# Nanobody mutations against a LigA domain protein

The target is the extradiol ring-cleavage dioxygenase LigAB LigA subunit domain-containing protein from Acidobacteriota.

Target sequence: MSQRSVEQVIGRLATDEDFRRRFEAEREAVLQELIASGLPLTPVETRAILDLDFTACRRFARCIDARLQKISLRKFIQRRNDK

Starting nanobody, numbered sequentially: QVQLQESGGGLVQAGGSLRLSCTASGRSLRNYALGWFRQAPGKDREFVAAIRWSSGSTDNAGSVKGRFTISRDNAKNTVYLQMNSLKPEDTAVYYCAAWFLVYGNSAENVLYWGQGTQVTVSS

The two are predicted to dock like this:
């Protein structure tokens, strides 16, 4: 179901900092890899995701409780250095 | 947001030639196929030709093979369709289009369309 695929992309944008950073830098490549790996996105859905406002995506991600966030390599290294 | 703007359409006599241009802007074309579709009155949009931006490889519909050539200018972010030996059945609105390489060359797979340019071939 392509709607579930859209939810997966939006959810990753909200909770996965490494995915957000890669999406900002090379969103076409990211989406092509997902489609090639079997994530069923229609062209209409794909165009909508490509045209997302990344500033809005970052603001929304900040609303999500940190405990729901996926741990990134950068934050893992920072936590180790802080301790 | 890839914006596509076509130019070069017009009226031409059968056997004549036209060159269509399509300039793309907004984001890198690296991951896209760019190309042309056409729509004659009362018909569906049909694939004409495509070029994979990164490799430069091309594909043409059988109906235009040997008559139309697609090419690109990387520096200008521009794709060209050279149309030779034009026939009245080539009369259509020609649309520039962009889509991902992982999709096939079908109108339903197109991510971005231009506004279209009319090509009319008189007998």

All structures and binding effects here came from prediction, not from bench measurements.

## CDR1 and CDR3 along the target's helices

Round 1 evaluated Ser28Asn with Tyr112Arg, and the pair hurt predicted binding. Ser28 in CDR1 had only grazed target Glu28, whereas Tyr112 in CDR3 had rested on target Arg47 and hydrogen-bonded to target Asp51. An arginine beside Arg47 may have been repelled, but the variant had no reliable pose to check.

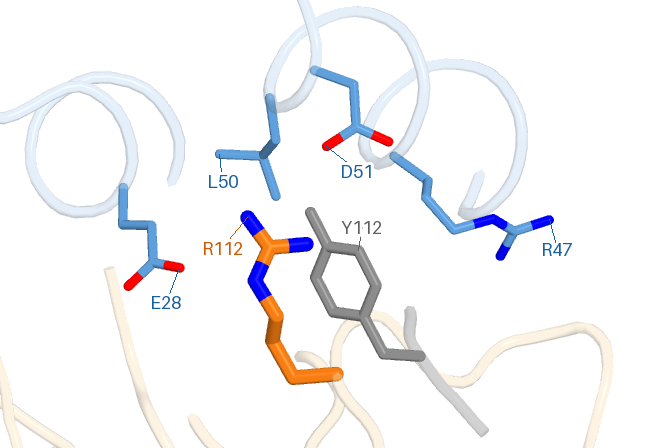
Tyr112Arg near target Arg47 and Asp51, with the old side chain in gray, the new one in orange and target residues in blue. Each close-up shows one of several predicted models, with close polar atoms joined by dashes; a bond that most other predictions lack is treated as absent in the text.

In round 2, the Arg27Gln and Phe100Tyr variant seemed, by prediction, to bind far less strongly than the current lead. The binder's Arg27 had formed salt bridges with target Glu28 and Asp51, despite lying near the target's own Arg27. Phe100 had nestled among target Glu28, Leu31, Gln32, Ile35, Thr46 and Leu50. Either removing the charge or pushing a hydroxyl into that largely nonpolar patch could have been responsible.

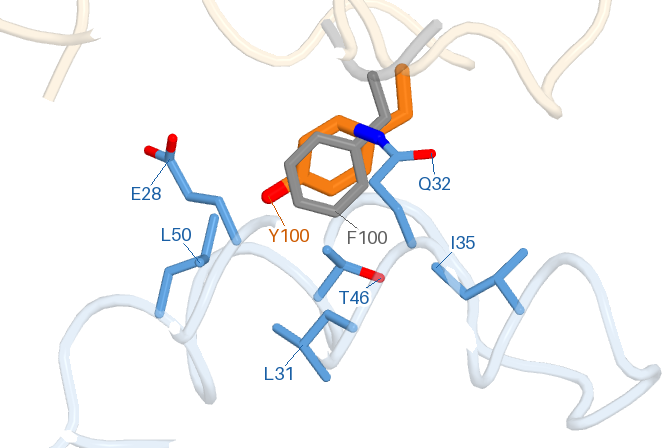
Phe100Tyr among target Leu31, Gln32, Ile35, Thr46 and Leu50.

With Asn109Thr and Leu111Met in round 3, affinity was expected to fall sharply. Asn109 had barely reached target Pro43, while Leu111 had packed against target Pro43 and Thr46, its backbone hydrogen-bonding to target Arg47. Methionine is also hydrophobic, so any cost at position 111 probably came from its longer, more flexible shape.

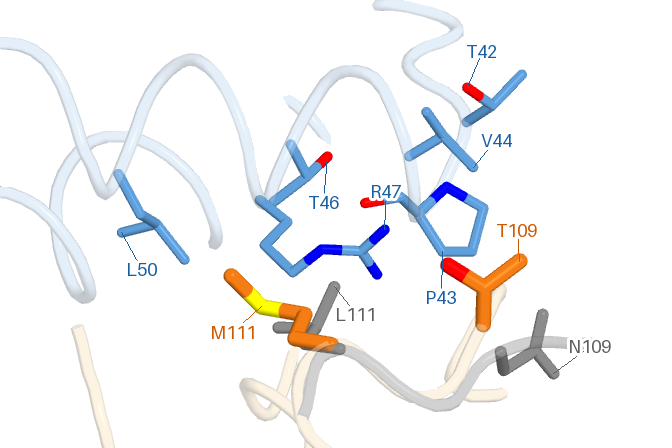
Leu111Met and Asn109Thr, overlaid on the lead's pose, near target Pro43, Thr46 and Arg47.

Under Tyr32His in round 4, predicted affinity went down. This CDR1 tyrosine had both leaned on target Glu28 and hydrogen-bonded to it. Histidine's smaller ring may have covered the glutamate less well, though its placement was uncertain.

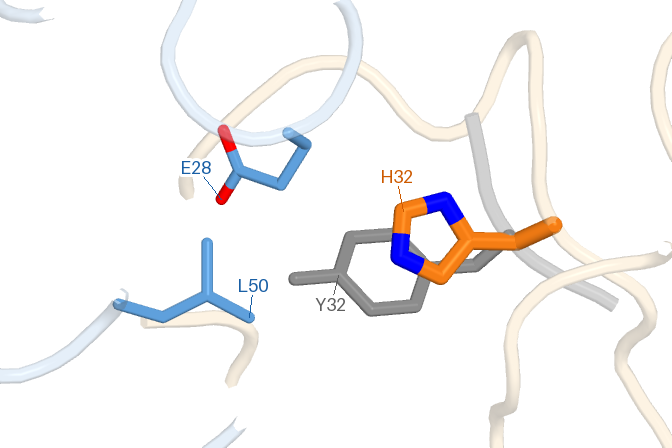
Tyr32His near target Glu28 and Leu50.

Round 5 set Phe100His against the current lead, and it was predicted to be much weaker. This mutation isolated the CDR3 ring lying against target Leu31, Ile35 and Leu50. Histidine's polar nitrogens are costly to bury without partners, which suggested that the patch needed a nonpolar ring.

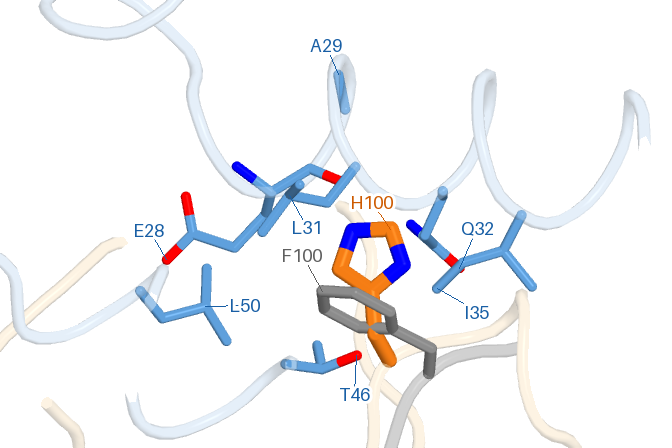
Phe100His, overlaid on the lead's pose, among target Leu31, Gln32, Ile35 and Leu50.

Round 6 tested Ser28Tyr with Tyr32Lys, which lowered modelled binding. Lysine might have paired with target Glu28, but no dependable pose emerged. Like histidine, it gave up the broad tyrosine ring at position 32, and the added bulk at binder position 28 may also have crowded the loop.

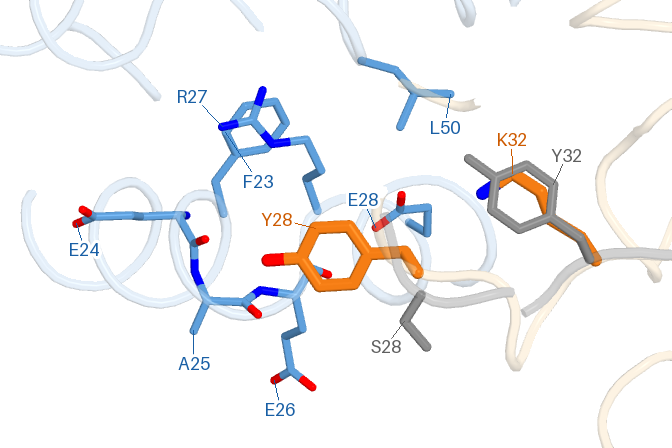
Tyr32Lys and Ser28Tyr, overlaid on the lead's pose, near target Glu24, Arg27 and Glu28.

The round 7 variant, Ser28Asn with Glu108Gly, appeared in the model to bind far more weakly than the current lead. Ser28 and Glu108 had only brushed target Glu28 and Pro43, respectively, so lost contacts explained little. Glycine may have loosened CDR3, although Ser28Asn had also been part of the round 1 decline.

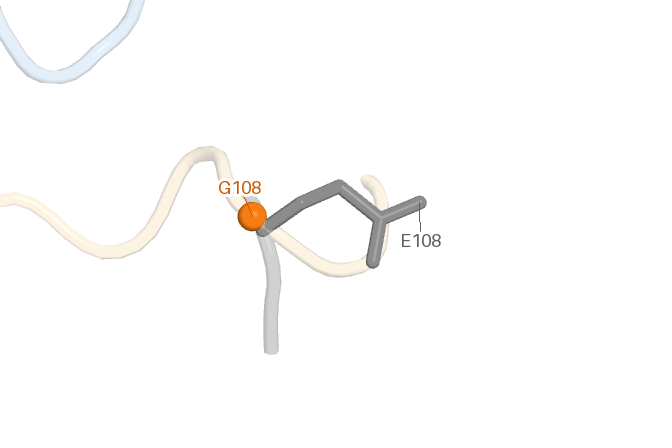
Glu108Gly, overlaid on the lead's pose, with no target residue close enough to draw.

Given Asn31Tyr and Leu111Asn in round 8, affinity was predicted to decrease. Asn31 in CDR1 had touched target Glu28 and made a backbone hydrogen bond to target Gln32. Tyrosine may have been too large there, while asparagine at binder position 111 replaced a hydrophobic contact with an amide. Their effects could not be separated.

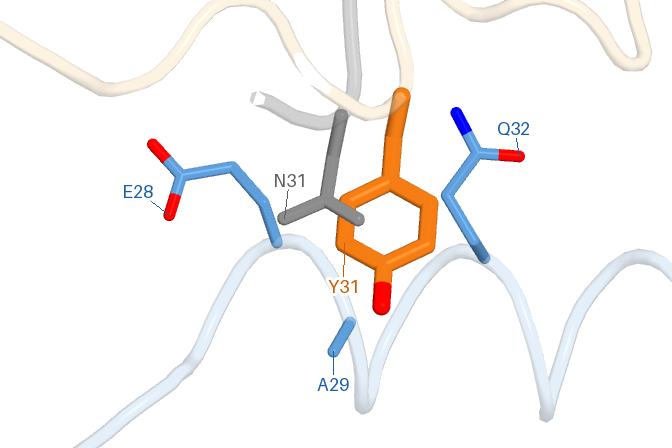
Asn31Tyr beside target Glu28, Ala29 and Gln32.

## CDR3 from target Gln32 to Arg47

Under Val102Phe in round 9, computed affinity dropped. The valine had sat against target Ile35 and Ala36. Phenylalanine offered more hydrophobic surface, but a rigid ring probably fitted this stretch of helix less well than a compact, branched side chain.

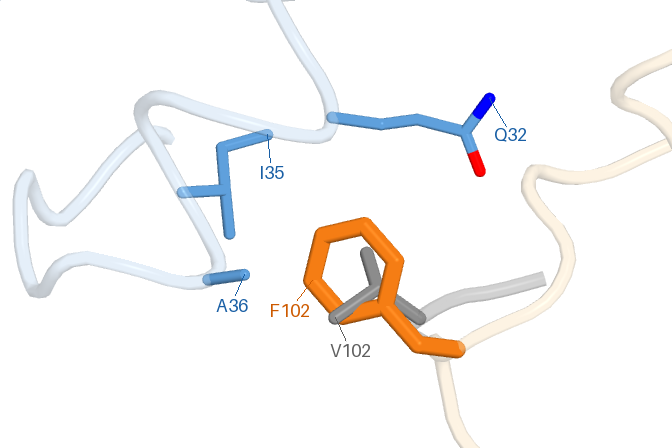
Val102Phe near target Gln32, Ile35 and Ala36.

Round 10 compared Leu111Asp with the current lead, and the prediction was far weaker binding. Nearby target Arg47 might have seemed a good partner for aspartate, but the leucine's hydrogen bond to it had used the backbone. Its side chain had covered target Pro43 and Thr46, where a short, charged group presumably packed poorly.

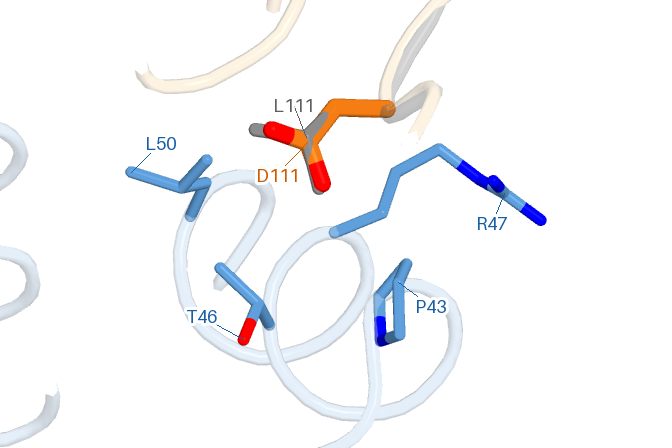
Leu111Asp, overlaid on the lead's pose, near target Pro43, Thr46 and Arg47.

Round 11 evaluated Tyr103Leu, which helped predicted binding and became the current lead. The tyrosine had packed on target Ile35 and Pro43 and hydrogen-bonded to target Thr46 and the backbone of target Leu41. Leucine merely grazed Ile35, so its own contacts did not explain the gain.

The neighbors shifted, however. Binder Val102 moved its packing from target Ile35 to Gln32, Asn31 bonded to that glutamine through its side chain instead of its backbone, and binder Arg27 reached target Leu50. Tyr32 lost its hydrogen bond to target Glu28. Removing the large ring may have let the loops settle more comfortably.

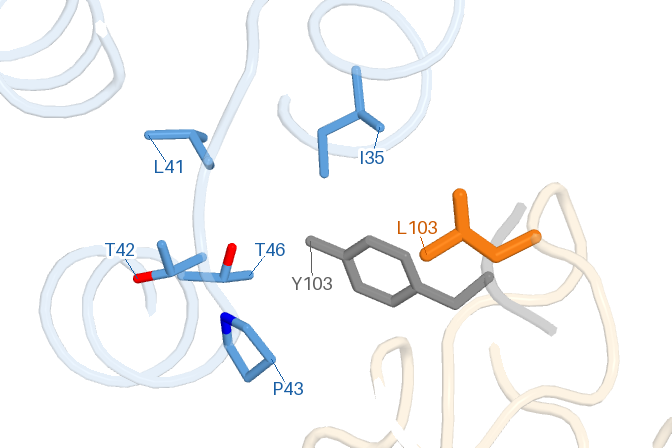
Tyr103Leu near target Ile35, Leu41, Pro43 and Thr46.

In round 12, the Phe100Ala and Leu111Phe variant was modelled as binding much less strongly than the current lead. Alanine removed the ring that had spanned target Leu31, Ile35 and Leu50. Phenylalanine added bulk where Leu111 had fitted against target Pro43, Thr46 and Arg47. A cavity, crowding or both could have accounted for it.

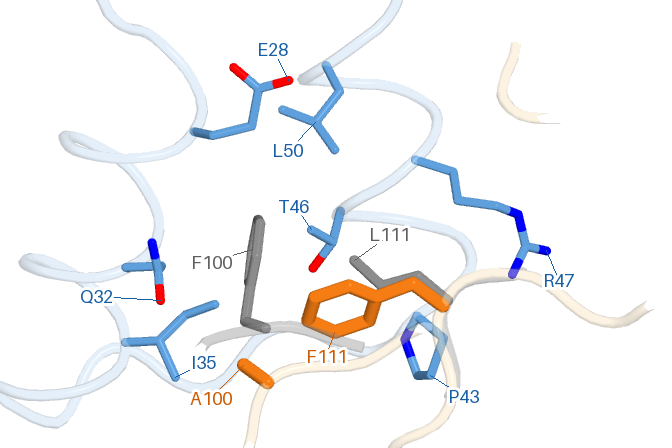
Phe100Ala and Leu111Phe, overlaid on the lead's pose, near target Ile35, Pro43, Thr46 and Leu50.

With Val110Ala in round 13, affinity was expected to stay put, and the lead was kept. Valine had lightly touched target Pro43 and Arg47, and alanine still skimmed Pro43. The two lost methyl groups apparently contributed little.

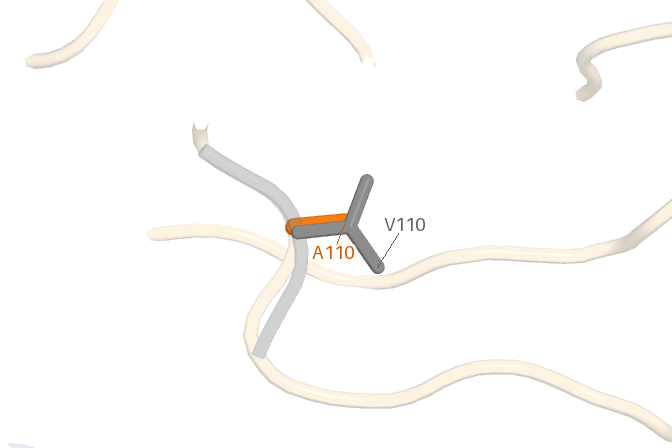
Val110Ala, with no target residue near enough to show.

Under Leu111Val in round 14, predicted affinity fell steeply. Valine kept the hydrophobic character but is shorter and branches closer to the backbone. It probably could not reproduce leucine's fit against target Pro43, Thr46 and Arg47, so shape seemed to matter as well as chemistry.

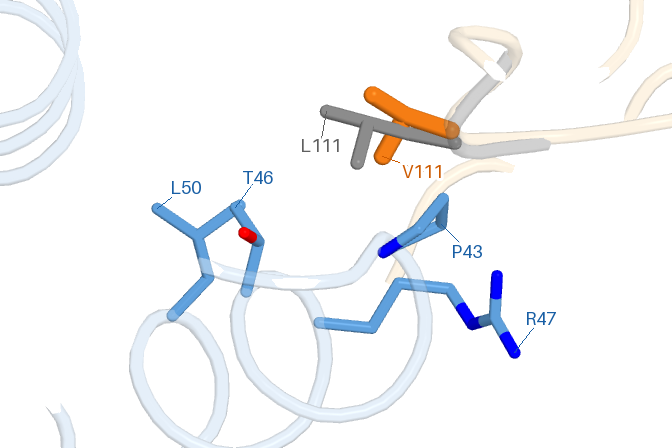
Leu111Val, overlaid on the lead's pose, near target Pro43, Thr46 and Arg47.

Round 15 put Val102Thr against the current lead, and the two were computed to be about equivalent, so valine stayed. Valine had packed on target Gln32 and bonded to it through the backbone, whereas threonine used a side-chain hydrogen bond. Together with the phenylalanine result, this suggested that size mattered more than polarity here.

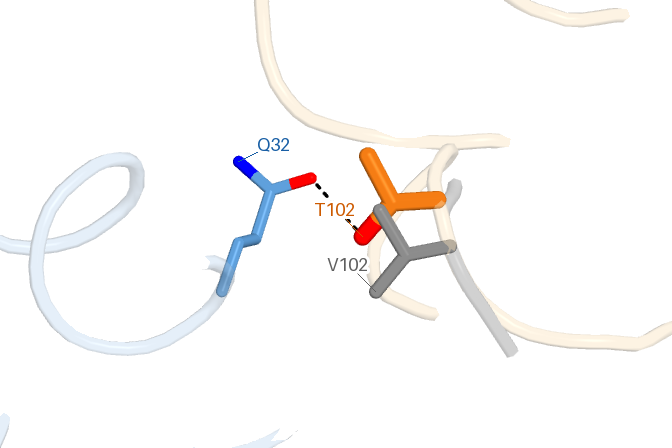
Val102Thr beside target Gln32.

## The loops around target Glu28 and Gln32

Round 16 tested Ser28Ala with Leu34Ile, which improved modelled binding, and both were carried forward. Ser28 had no consistent target contact by then, but alanine packed on target Glu28. Binder position 34 stayed off the target, so any effect there was presumably indirect.

Binder Asn31 regained its backbone bond to target Gln32. Binder Arg27 came to rest on target Arg27, losing its contact with target Leu50 and its salt bridge to Asp51, and binder Gln1 lost its backbone bond to Asp51. The alanine's new contact was a plausible contributor, but neither mutation was tried alone.

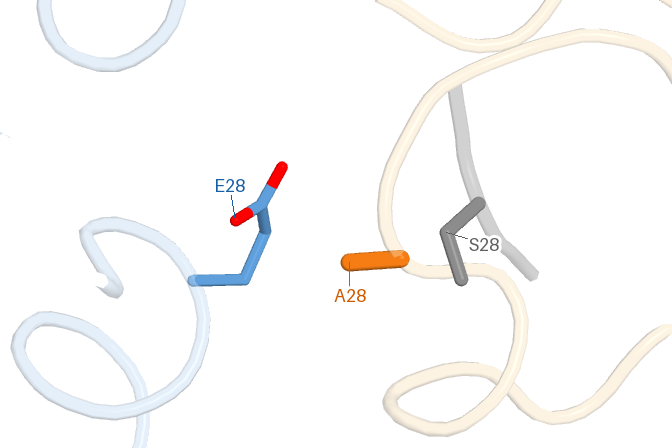
Ser28Ala beside target Glu28.

In round 17, the Val102Pro and Tyr112Asp variant looked far weaker than the current lead in the prediction. Proline restricts the backbone and lacks an amide hydrogen, which may have disrupted Val102's backbone bond to target Gln32. Aspartate removed the ring lying on target Arg47 and brought negative charge near target Asp51.

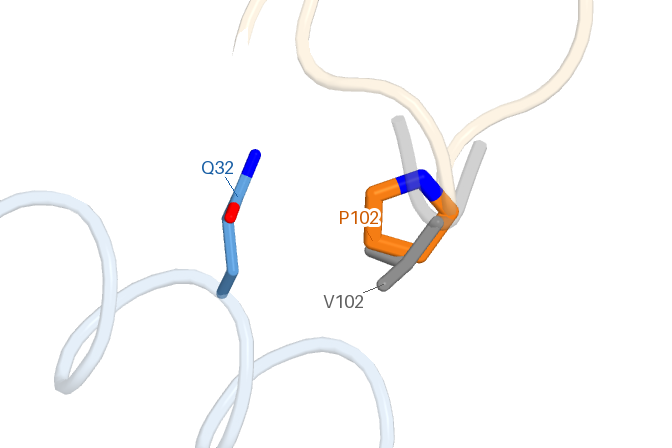
Val102Pro beside target Gln32.

Given Asn31His and Leu111Val in round 18, affinity was expected to decrease greatly. Asn31 had held target Gln32 through both backbone and side chain while touching target Glu28. Histidine might have disturbed that, but Leu111Val alone had already caused a large predicted loss, so little could be concluded about position 31.

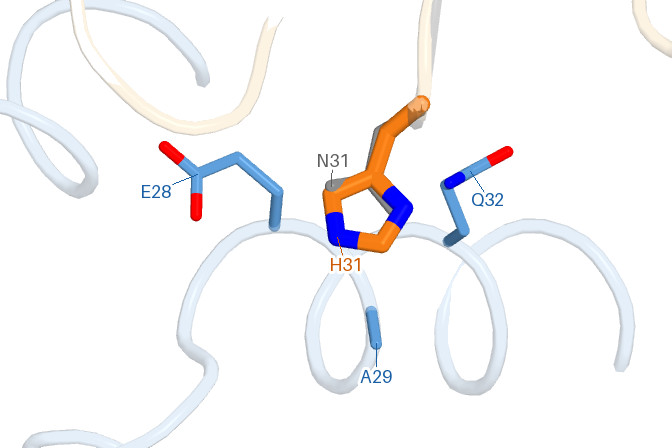
Asn31His, overlaid on the lead's pose, near target Glu28, Ala29 and Gln32.

Under Ala33Arg and Ser55Asp in round 19, predicted affinity went up, and both were kept. Neither position, in CDR1 and CDR2 respectively, made steady contact with the target before or after, and binder Phe100 lost its contact with target Leu50. The contacts did not explain the gain, though the new charges may have influenced loop shape.

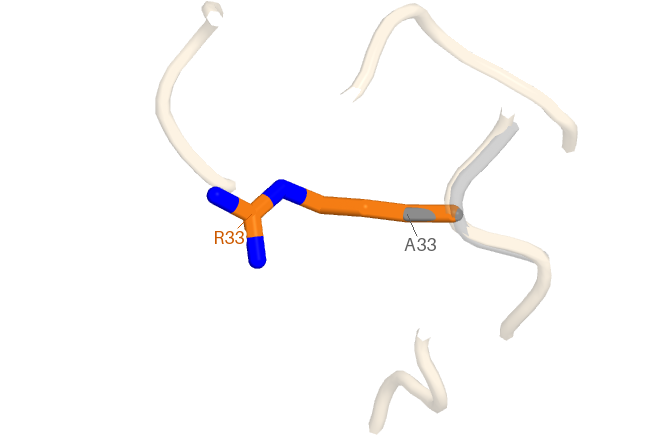
Ala33Arg, with no target residue within drawing range.

## The interface as a whole

The best design combined Ser28Ala, Ala33Arg, Leu34Ile, Ser55Asp and Tyr103Leu. It was predicted to bind far better than the start, with moderate confidence in the modelled interface.

Final sequence: QVQLQESGGGLVQAGGSLRLSCTASGRALRNYRIGWFRQAPGKDREFVAAIRWSDGSTDNAGSVKGRFTISRDNAKNTVYLQMNSLKPEDTAVYYCAAWFLVLGNSAENVLYWGQGTQVTVSS

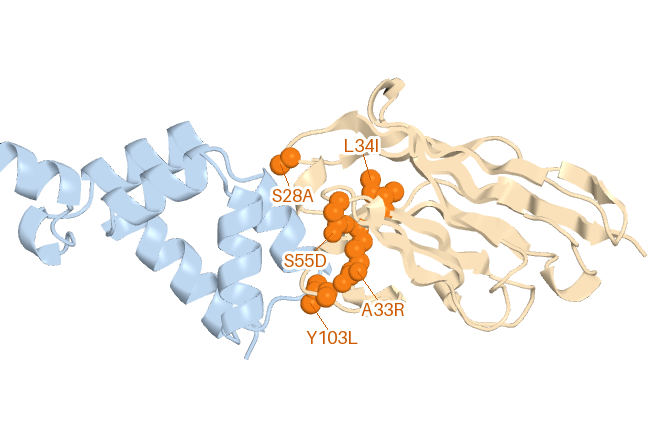
The final complex, with the target in pale blue, the binder in pale orange and side chains that differ from the start as orange spheres.

The predictions favored two hydrophobic anchors in CDR3: Phe100 against target Leu31, Ile35 and their neighbors, and Leu111 against target Pro43, Thr46 and Arg47. Every variant that altered either fared worse, with single mutations confirming the sensitivity of both. Binder Tyr112 on target Arg47 also looked worth keeping, though it was only changed in pairs.

Around target Glu28, the favored binder residues were Arg27 for a salt bridge, a small Ala28 and the Tyr32 ring for packing. Target Gln32 took hydrogen bonds from binder Asn31 and the backbones of Leu101 and Val102, with threonine serving about as well at 102. Leucine was preferred to tyrosine at 103 despite making fewer contacts, and 110 tolerated alanine.

The changes the predictions argued against were a polar ring at binder position 100, a shorter or charged residue at 111, a bulky ring at 102 and loss of the tyrosine at 32.